# Shaping a nanobody against a TusA family sulfurtransferase

The target is a sulfurtransferase TusA family protein from Thiomicrorhabdus.

Target sequence: MQTLDFSGLACPMPVIKLKKFLAESPDVIQPFLVVLTDKGGLKDIPAFCKQKELSCELKQTEPCLVFQIQRAVHGIE

Starting nanobody, numbered sequentially along the chain: QVQLVETGGGSVQAGDSLTLSCAASERISSDFALGWYRQVPGKEREPVAALILISGTANYADSVEGRFTISRDNAKNTMYLRMSSLKPEDTAVYYCAAWDLDDVDDDYAYWGQGTQVTVSS

The predicted pose of the binder on its target:
Amino acid sequence: MQTLDFSGLACPMPVIKLKKFLAESPDVIQPFLVVLTDKGGLKDIPAFCKQKELSCELKQTEPCLVFQIQRAVHGIE
Amino acid sequence: QVQLVETGGGSVQAGDSLTLSCAASERISSDFALGWYRQVPGKEREPVAALILISGTANYADSVEGRFTISRDNAKNTMYLRMSSLKPEDTAVYYCAAWDLDDVDDDYAYWGQGTQVTVSS
């Protein structure tokens, strides 16, 4: 499972870099992890994922935030 | 293209309050992130506050949490940084920034030109 490490990045950079990864990797359909230390990520990452129709599962809050993310639509019907 | 203009900087004494404004030349939609950064000469810009419009969540650097408040006025197309209990270490050039979260090309921010805040002890 691929992991994106955004530790040490301040808001809004984790959301910006997640957006950039998704735009650069349209073919990634497997779940991936996002790691971050910014406390605002608890609200920001799920809100972004909801807007982009991504599944988003909080896996860990300490010592850092970890989200498992996957494109909710794996194909067209 | 969005242009950002900061105003409201100046010289104040420690313990004073100051509010910075950032006016945008075009409407900022809910698909944007907004932020304030600051830079001391010889150092890199550091984040101060950010507002993710879609979540409505404001986030702050530890050094300013509890003292600074970021907000936005949609009708005036303007973002604010209300700074209270100012300290000499808050002295810096303050920049506002905006990111288009739907832009697929890259992670460019729109940046203002900066406004100086000087806090004397």
């Amino acid at each position: 499972m691929q992991t994106l490490d955004f530790s040490g990045l301040a808001c809004p950079m984790p959301v910006i870099k997640l957006k950039k990864f998704l735009a650069e990797s349209p073919d990634v359909i497997q779940p991936f992890l996002v790691v971050l230390t910014d406390k605002g990520g608890l609200k920001d990452i799920p809100a972004f994922c909801k807007q982009k129709e991504l599944s988003c599962e909080l896996k860990q809050t300490e010592p850092c935030l970890v989200f498992q993310i996957q494109r909710a639509v794996h194909g067209i019907e | 293209q969005v242009q950002l203009v900061e105003t409201g900087g100046g010289s104040v004494q420690a313990g004073d309050s100051l509010t910075l404004s950032c006016a945008a030349s075009e409407r900022i939609s809910s698909d944007f992130a907004l932020g304030w950064y600051r830079q001391v000469p010889g150092k890199e810009r550091e984040p101060v506050a950010a507002l993710i419009l879609i979540s409505g969540t404001a986030n702050y650097a530890d050094s300013v949490e509890g003292r600074f408040t970021i907000s936005r006025d949609n009708a005036k197309n303007t973002m604010y940084l209300r700074m209270s209990s100012l300290k000499p270490e808050d002295t810096a050039v303050y920049y506002c920034a905006a990111w288009d979260l739907d832009d697929v090309d890259d992670d460019y921010a729109y940046w203002g030109q900066g406004t100086q805040v000087t806090v004397s002890s």

Every structure and shift in binding here is predicted, not measured.

## 1. I52P and L101M

The binder's Ile52, in CDR2, rests on target Cys11, Pro12 and Asp44, while Leu101, in CDR3, touches target Val15. How do I52P and L101M affect binding?

Result: Predicted binding is greatly impaired, so the starting design remains the parent. No reliable pose emerges. Proline may distort CDR2, but the two changes cannot be separated.

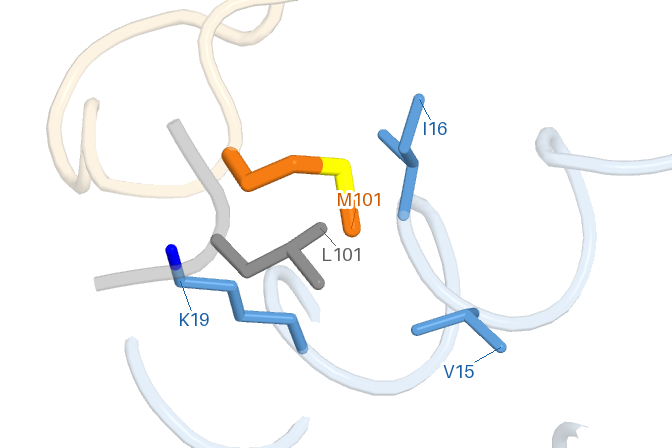
L101M beside target Val15, Ile16 and Lys19, with the old side chain gray, the new one orange and target residues blue. In every panel, a dashed line is a polar contact in that particular model; a bond that most other predictions lack is treated as absent in the text.

## 2. V104E and A109G

In CDR3, Val104 grazes target Ala23, and Ala109 makes no lasting contact. Would V104E with A109G hurt the binder's grip?

Result: No, the predicted grip improves, and this variant becomes the parent. Glu104 settles against target Ala23, while Gly109 stays out of the interface. The added packing may help, as may a more flexible loop.

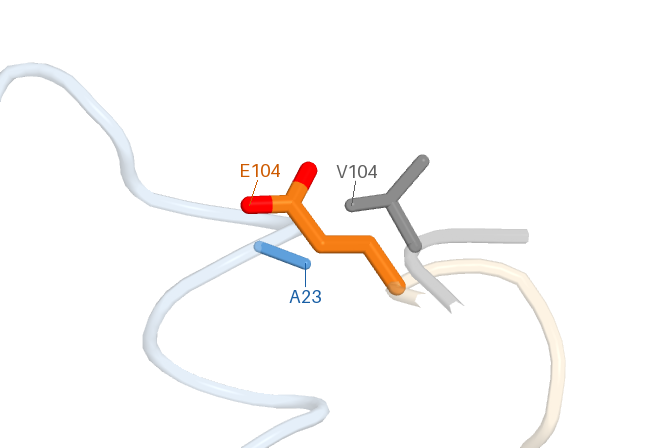
V104E beside target Ala23.

## 3. I52V

In this parent, Ile52 touches target Cys11, Pro12, Val15 and Asp44. Does I52V give the target a stronger partner?

Result: Yes, a stronger partner is predicted, and the change is kept. Val52 retains only target Pro12 and Asp44, so extra contact cannot explain the gain. The shorter branched side chain may let its neighbours seat better.

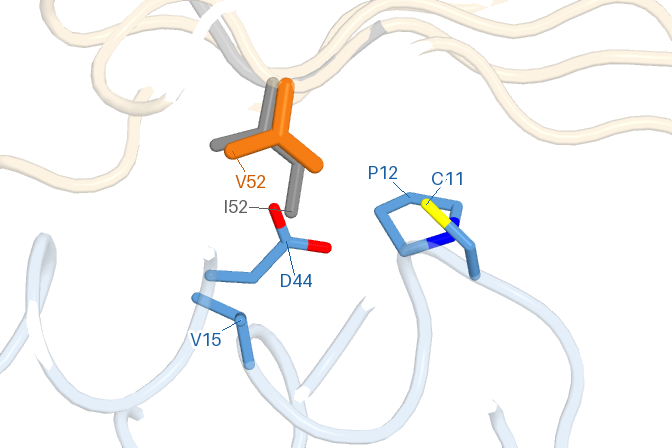
I52V among target Cys11, Pro12, Val15 and Asp44.

## 4. D31T and D106N

Asp31 in CDR1 hydrogen-bonds to target Gln51, and Asp106 in CDR3 has a backbone hydrogen bond with target Lys19. What do D31T and D106N do to binding?

Result: Computed binding improves, and both changes carry forward. Thr31 only brushes Gln51, which now bonds to binder Asp102. Asn106 keeps its bond to Lys19, though binder Asp100 loses its own. Removing negative charges may ease repulsion within these acidic loops.

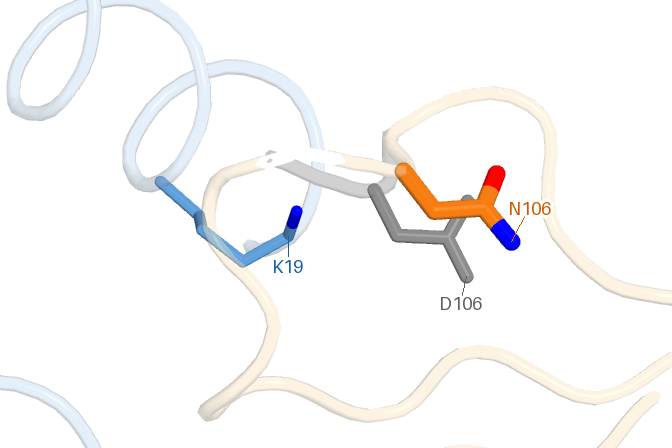
D106N beside target Lys19.

## 5. D102G and D103E

In CDR3, Asp102 bonds to target Gln51 and forms a salt bridge with target Lys52, while Asp103 has a backbone bond with target Lys19. Would D102G with D103E loosen the grip?

Result: Yes, modelled binding weakens, and the parent stays. Gly102 offers Lys52 only a backbone bond, Glu103 still holds Lys19, and binder Glu104 leaves target Ala23. Losing the carboxylate at 102 is the likeliest cost.

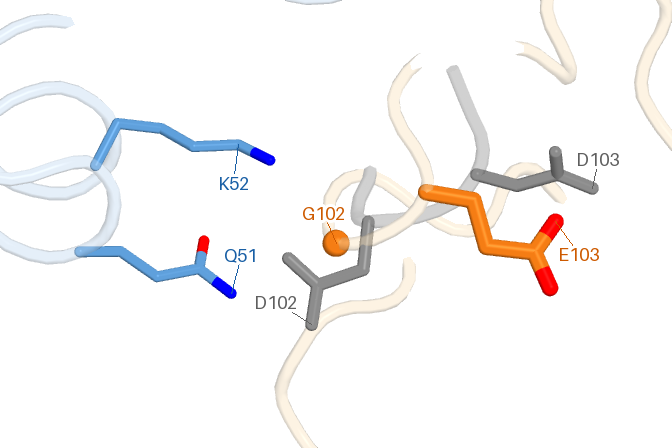
D102G and D103E with target Gln51 and Lys52.

## 6. A50H and V52T

In CDR2, Ala50 lies against target Cys11, and Val52 against target Pro12 and Asp44. Do A50H and V52T make a stronger partner?

Result: No, a far weaker one is predicted, and it is dropped. His50 touches Cys11 and Pro12 and bonds to the Cys11 backbone. Thr52 bonds to Asp44 but leaves Pro12. Binder Ser55 and Leu101 lose packing against target Asp44 and Phe48 respectively, suggesting that added bulk or polarity unsettles the wider fit.

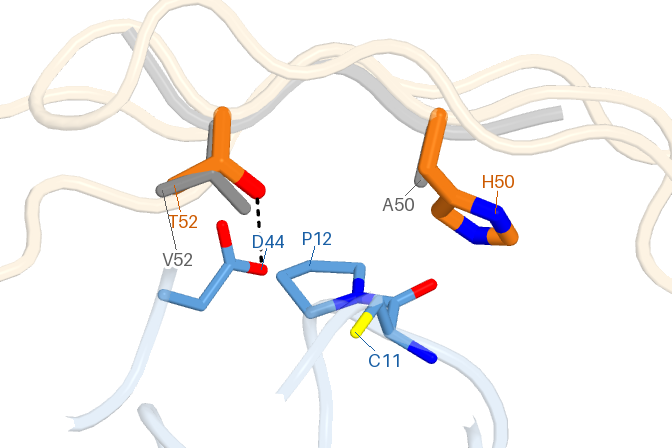
A50H and V52T with target Cys11, Pro12 and Asp44.

## 7. V52M and T57S

Binder Val52 meets target Pro12 and Asp44, and Thr57, also in CDR2, hydrogen-bonds to that aspartate. How does binding respond to V52M and T57S?

Result: Predicted binding is essentially unchanged, and the parent is retained. Met52 adds contact with target Cys11 and Val15, and Ser57 keeps the bond, but binder Ser55 loses its packing against Asp44. Gains and losses may cancel.

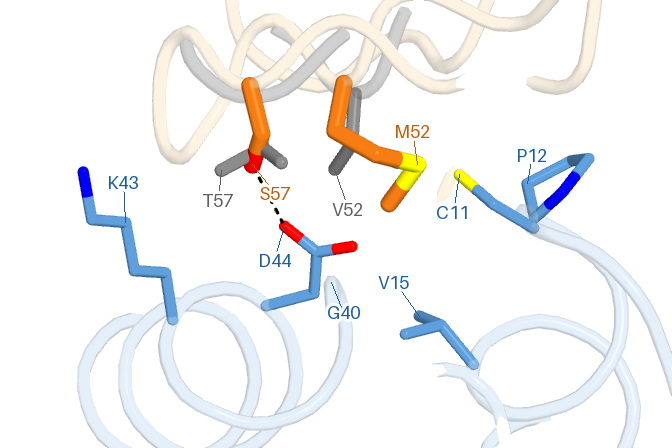
V52M and T57S near target Cys11, Pro12, Val15 and Asp44.

## 8. I54P and L101M

Ile54 in CDR2 covers target Ala47 and Phe48, while binder Leu101 meets target Val15 and Phe48. Would I54P with L101M hurt the grip?

Result: Yes, computed binding weakens sharply, and neither change is kept. Pro54 trades Phe48 for target Gln51, which loses its bond to binder Asp102. Met101 additionally reaches target Ile16, Lys19 and Lys52. Proline may bend CDR2 unfavorably, though methionine could also fit poorly despite its reach.

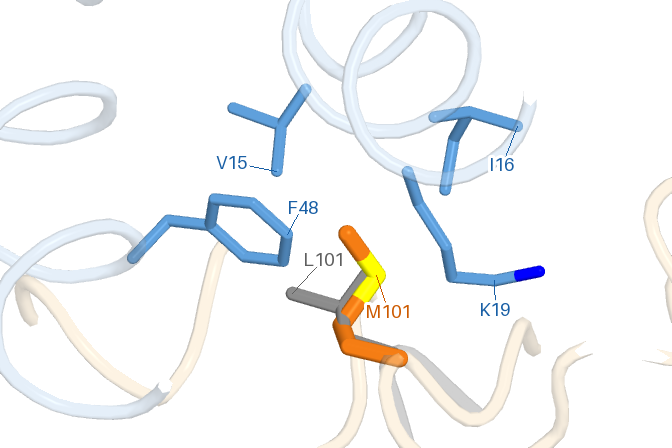
L101M among target Val15, Ile16, Lys19 and Phe48.

## 9. S55A and L101F

Ser55 in CDR2 touches target Lys43 and hydrogen-bonds to target Asp44. Binder Leu101 sits against target Val15 and Phe48. Do S55A and L101F yield a stronger partner?

Result: No, the modelled partner is much weaker, so the parent stands. Ala55 keeps its packing but has no hydroxyl for Asp44, and Phe101 adds target Ile16. The missing bond, the larger ring or both may be responsible.

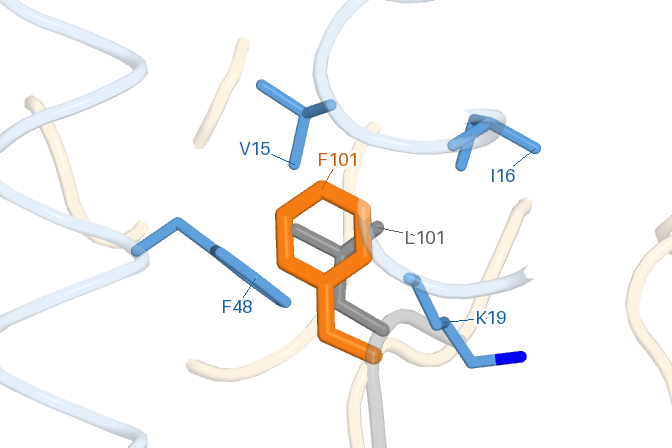
L101F among target Val15, Ile16, Lys19 and Phe48.

## 10. D100S and N106D

In CDR3, Asp100 skims target Lys19, while Asn106 holds it through a backbone bond. What is the binding outcome of D100S with N106D?

Result: Predicted binding is impaired, and the variant is set aside. Ser100 gains a backbone bond to Lys19, Asp106 loses it, and binder Glu104 slips off target Ala23. Moving the negative charge may reshape the loop.

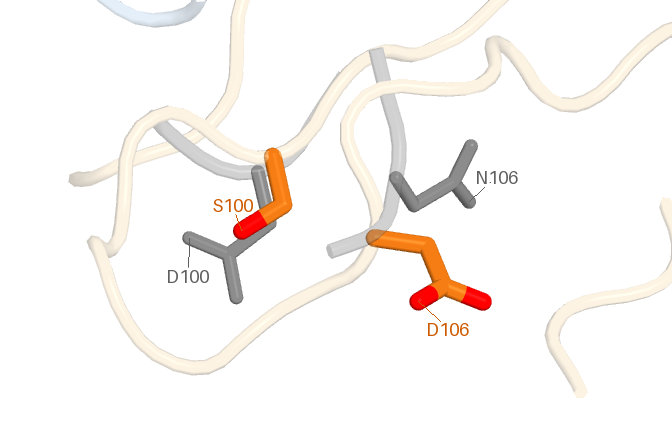
D100S and N106D, with no target residue close enough to draw.

## 11. E104D and D107A

In CDR3, Glu104 leans on target Ala23, and Asp107 forms a salt bridge with target Lys20. Would E104D with D107A weaken the hold?

Result: Yes, the predicted hold is far weaker, and the parent remains. Asp104 keeps Ala23 and gains a salt bridge to target Lys52. Ala107 still touches Lys20 but cannot pair with its charge, a loss the new bridge seemingly fails to repay.

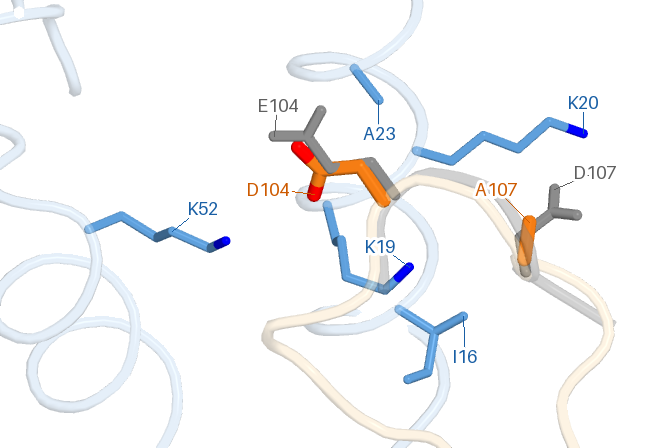
E104D and D107A near target Lys19, Lys20, Ala23 and Lys52.

## 12. A50T and L101Y

Binder Ala50 touches target Cys11, and binder Leu101 touches target Val15 and Phe48. Do A50T and L101Y offer the target a stronger partner?

Result: No, a much weaker one is computed, and it is discarded. There is no dependable pose to inspect. Both side chains become larger and more polar, which may suit these nonpolar contacts poorly.

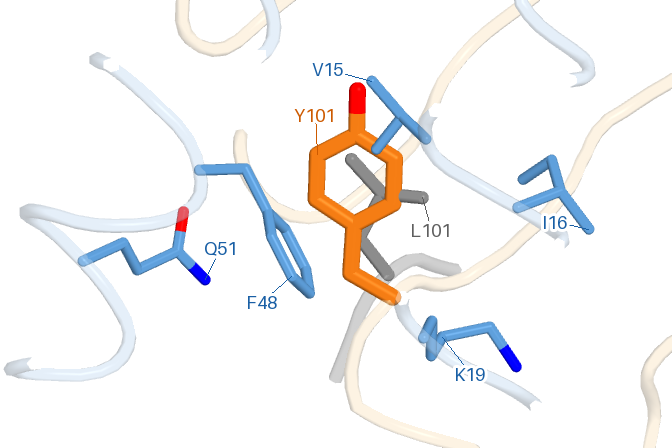
L101Y laid onto the parent's pose, near target Val15, Ile16, Lys19, Phe48 and Gln51.

## 13. A33F and S55N

Ala33 in CDR1 rests on target Pro12, while binder Ser55 lies against target Lys43 and bonds to target Asp44. How does binding fare with A33F and S55N?

Result: Modelled binding is severely impaired, leaving the parent in place. The binder cannot be positioned with confidence. Either larger side chain could crowd a close approach to the target.

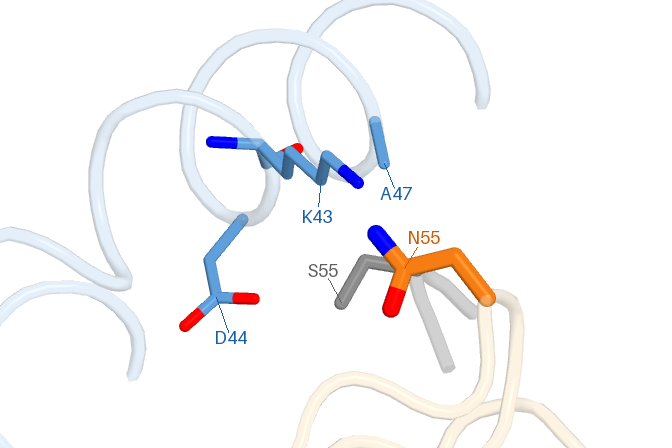
S55N laid onto the parent's pose, near target Lys43, Asp44 and Ala47.

## 14. N59L and D102L

Asn59 in CDR2 touches target Cys11, and binder Asp102 engages target Gln51 and Lys52. Would N59L with D102L hurt the grip?

Result: Yes, predicted binding falls steeply, and neither change survives. Leu59 adds target Gly40, while Leu102 merely touches Lys52. Binder Glu104 now pairs with that lysine and binder Asp100 bonds to target Lys19, apparently without compensating. As with D102G, losing the polar contacts of Asp102 is a plausible cause.

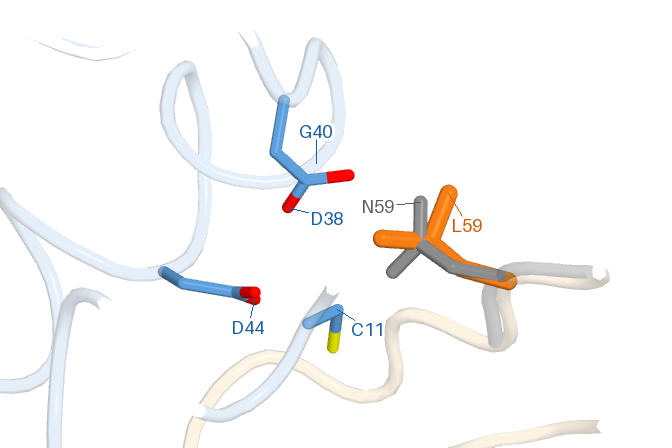
N59L near target Cys11, Asp38, Gly40 and Asp44.

## 15. I54T and W99I

Binder Ile54 contacts target Ala47 and Phe48, and Trp99 in CDR3 lies across target Pro12 and Ile16. Do I54T and W99I produce a stronger partner?

Result: No, a far weaker one is expected, so the parent holds. No trustworthy pose is found. Both changes remove hydrophobic surface, which probably undermines packing against the target's helices.

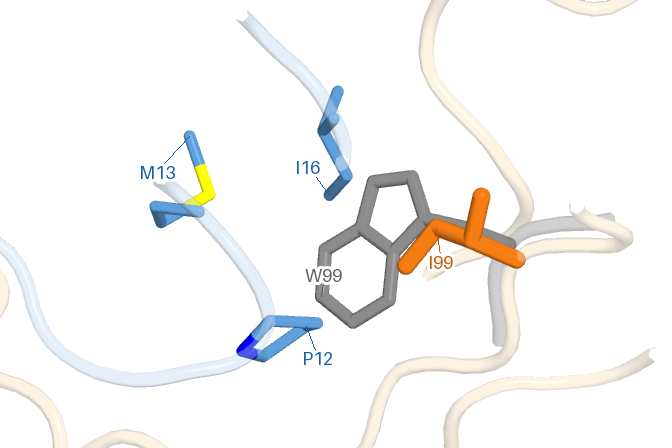
W99I beside target Pro12, Met13 and Ile16.

## 16. T57S and Y108E

Binder Thr57 hydrogen-bonds to target Asp44, while Tyr108 in CDR3 has no persistent target contact. What happens to binding with T57S and Y108E?

Result: Predicted binding improves, making this variant the parent. Ser57 only brushes target Gly40 and Asp44, and Glu108 finds no steady partner, so the contacts do not explain the gain. Longer-range attraction between Glu108 and the target's lysines is one possibility.

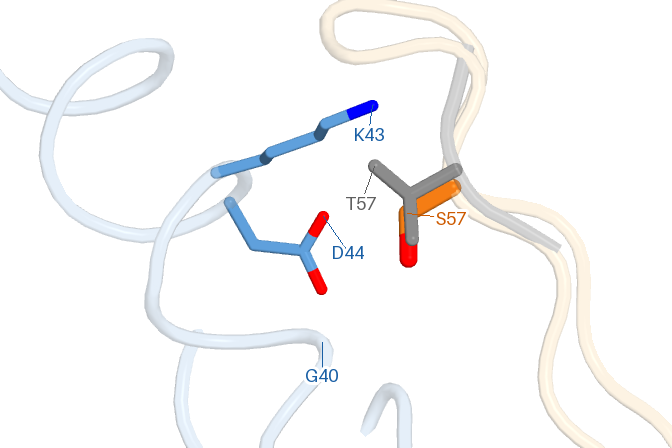
T57S near target Gly40, Lys43 and Asp44.

## 17. S55F and S57T

In CDR2, Ser55 touches target Lys43 and bonds to target Asp44, while Ser57 grazes target Gly40 and Asp44. Would S55F with S57T loosen the hold?

Result: Yes, computed binding is much weaker, and the parent is kept. No convincing pose appears. Earlier parents carry Thr57, so suspicion falls on Phe55, which replaces a bonding hydroxyl with a bulky ring.

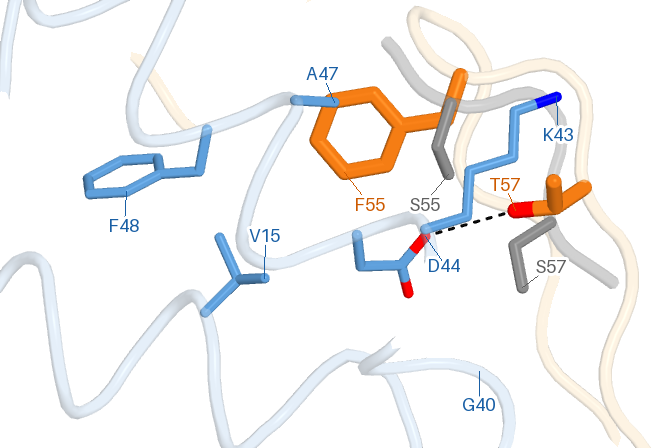
S55F and S57T near target Gly40, Lys43, Asp44, Ala47 and Phe48.

## What this target wants

The best design is variant 16, carrying D31T, I52V, T57S, V104E, D106N, Y108E and A109G. Its predicted binding is far better than the starting design's, and its interface is modelled with confidence.

Final sequence: QVQLVETGGGSVQAGDSLTLSCAASERISSTFALGWYRQVPGKEREPVAALVLISGSANYADSVEGRFTISRDNAKNTMYLRMSSLKPEDTAVYYCAAWDLDDEDNDEGYWGQGTQVTVSS

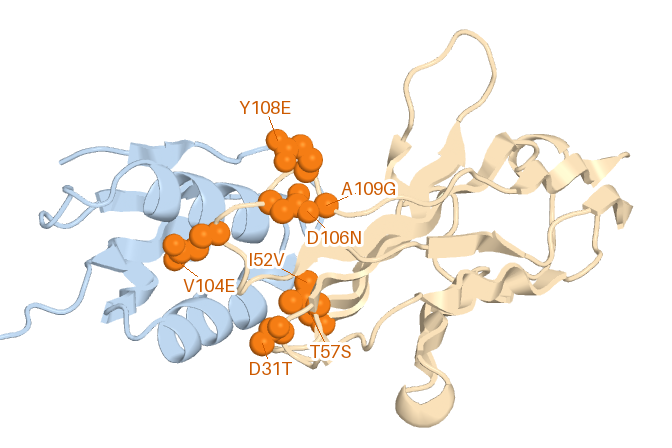
The final complex, with the target pale blue, the binder pale orange and side chains that differ from the start as orange spheres.

The predictions favor a closely fitted, largely nonpolar center. Small binder residues Ala33, Ala50 and Val52 meet the target's Cys11 and Pro12 loop, with Asn59 alongside. Valine outperforms isoleucine at 52 in the only change tested alone, so the other preferences are inferred from pairs. Larger hydrophobic binder residues cover the helices: Ile54 on target Ala47 and Phe48, Trp99 on target Ile16 and nearby Pro12, and Leu101 on target Val15 and Phe48.

Around that center, they favor a small hydroxyl at binder position 55 for target Asp44, Asp102 for target Gln51 and Lys52, and Glu104 against target Ala23. Binder Asp103 and Asn106 hold target Lys19 through backbone bonds. An acid also suits position 107, which in the final design pairs with target Lys19 and touches Lys20, despite the like charge of target Glu24 nearby.

The predictions disfavor variants that put proline in CDR2, enlarge positions 33, 50 or 55, replace Leu101, shrink Ile54 and Trp99 together, or strip the charge from 102 or 107. Several such variants gain contacts and still fare worse, so preserving the central fit and its flanking salt bridges appears to matter more than touching more of the target.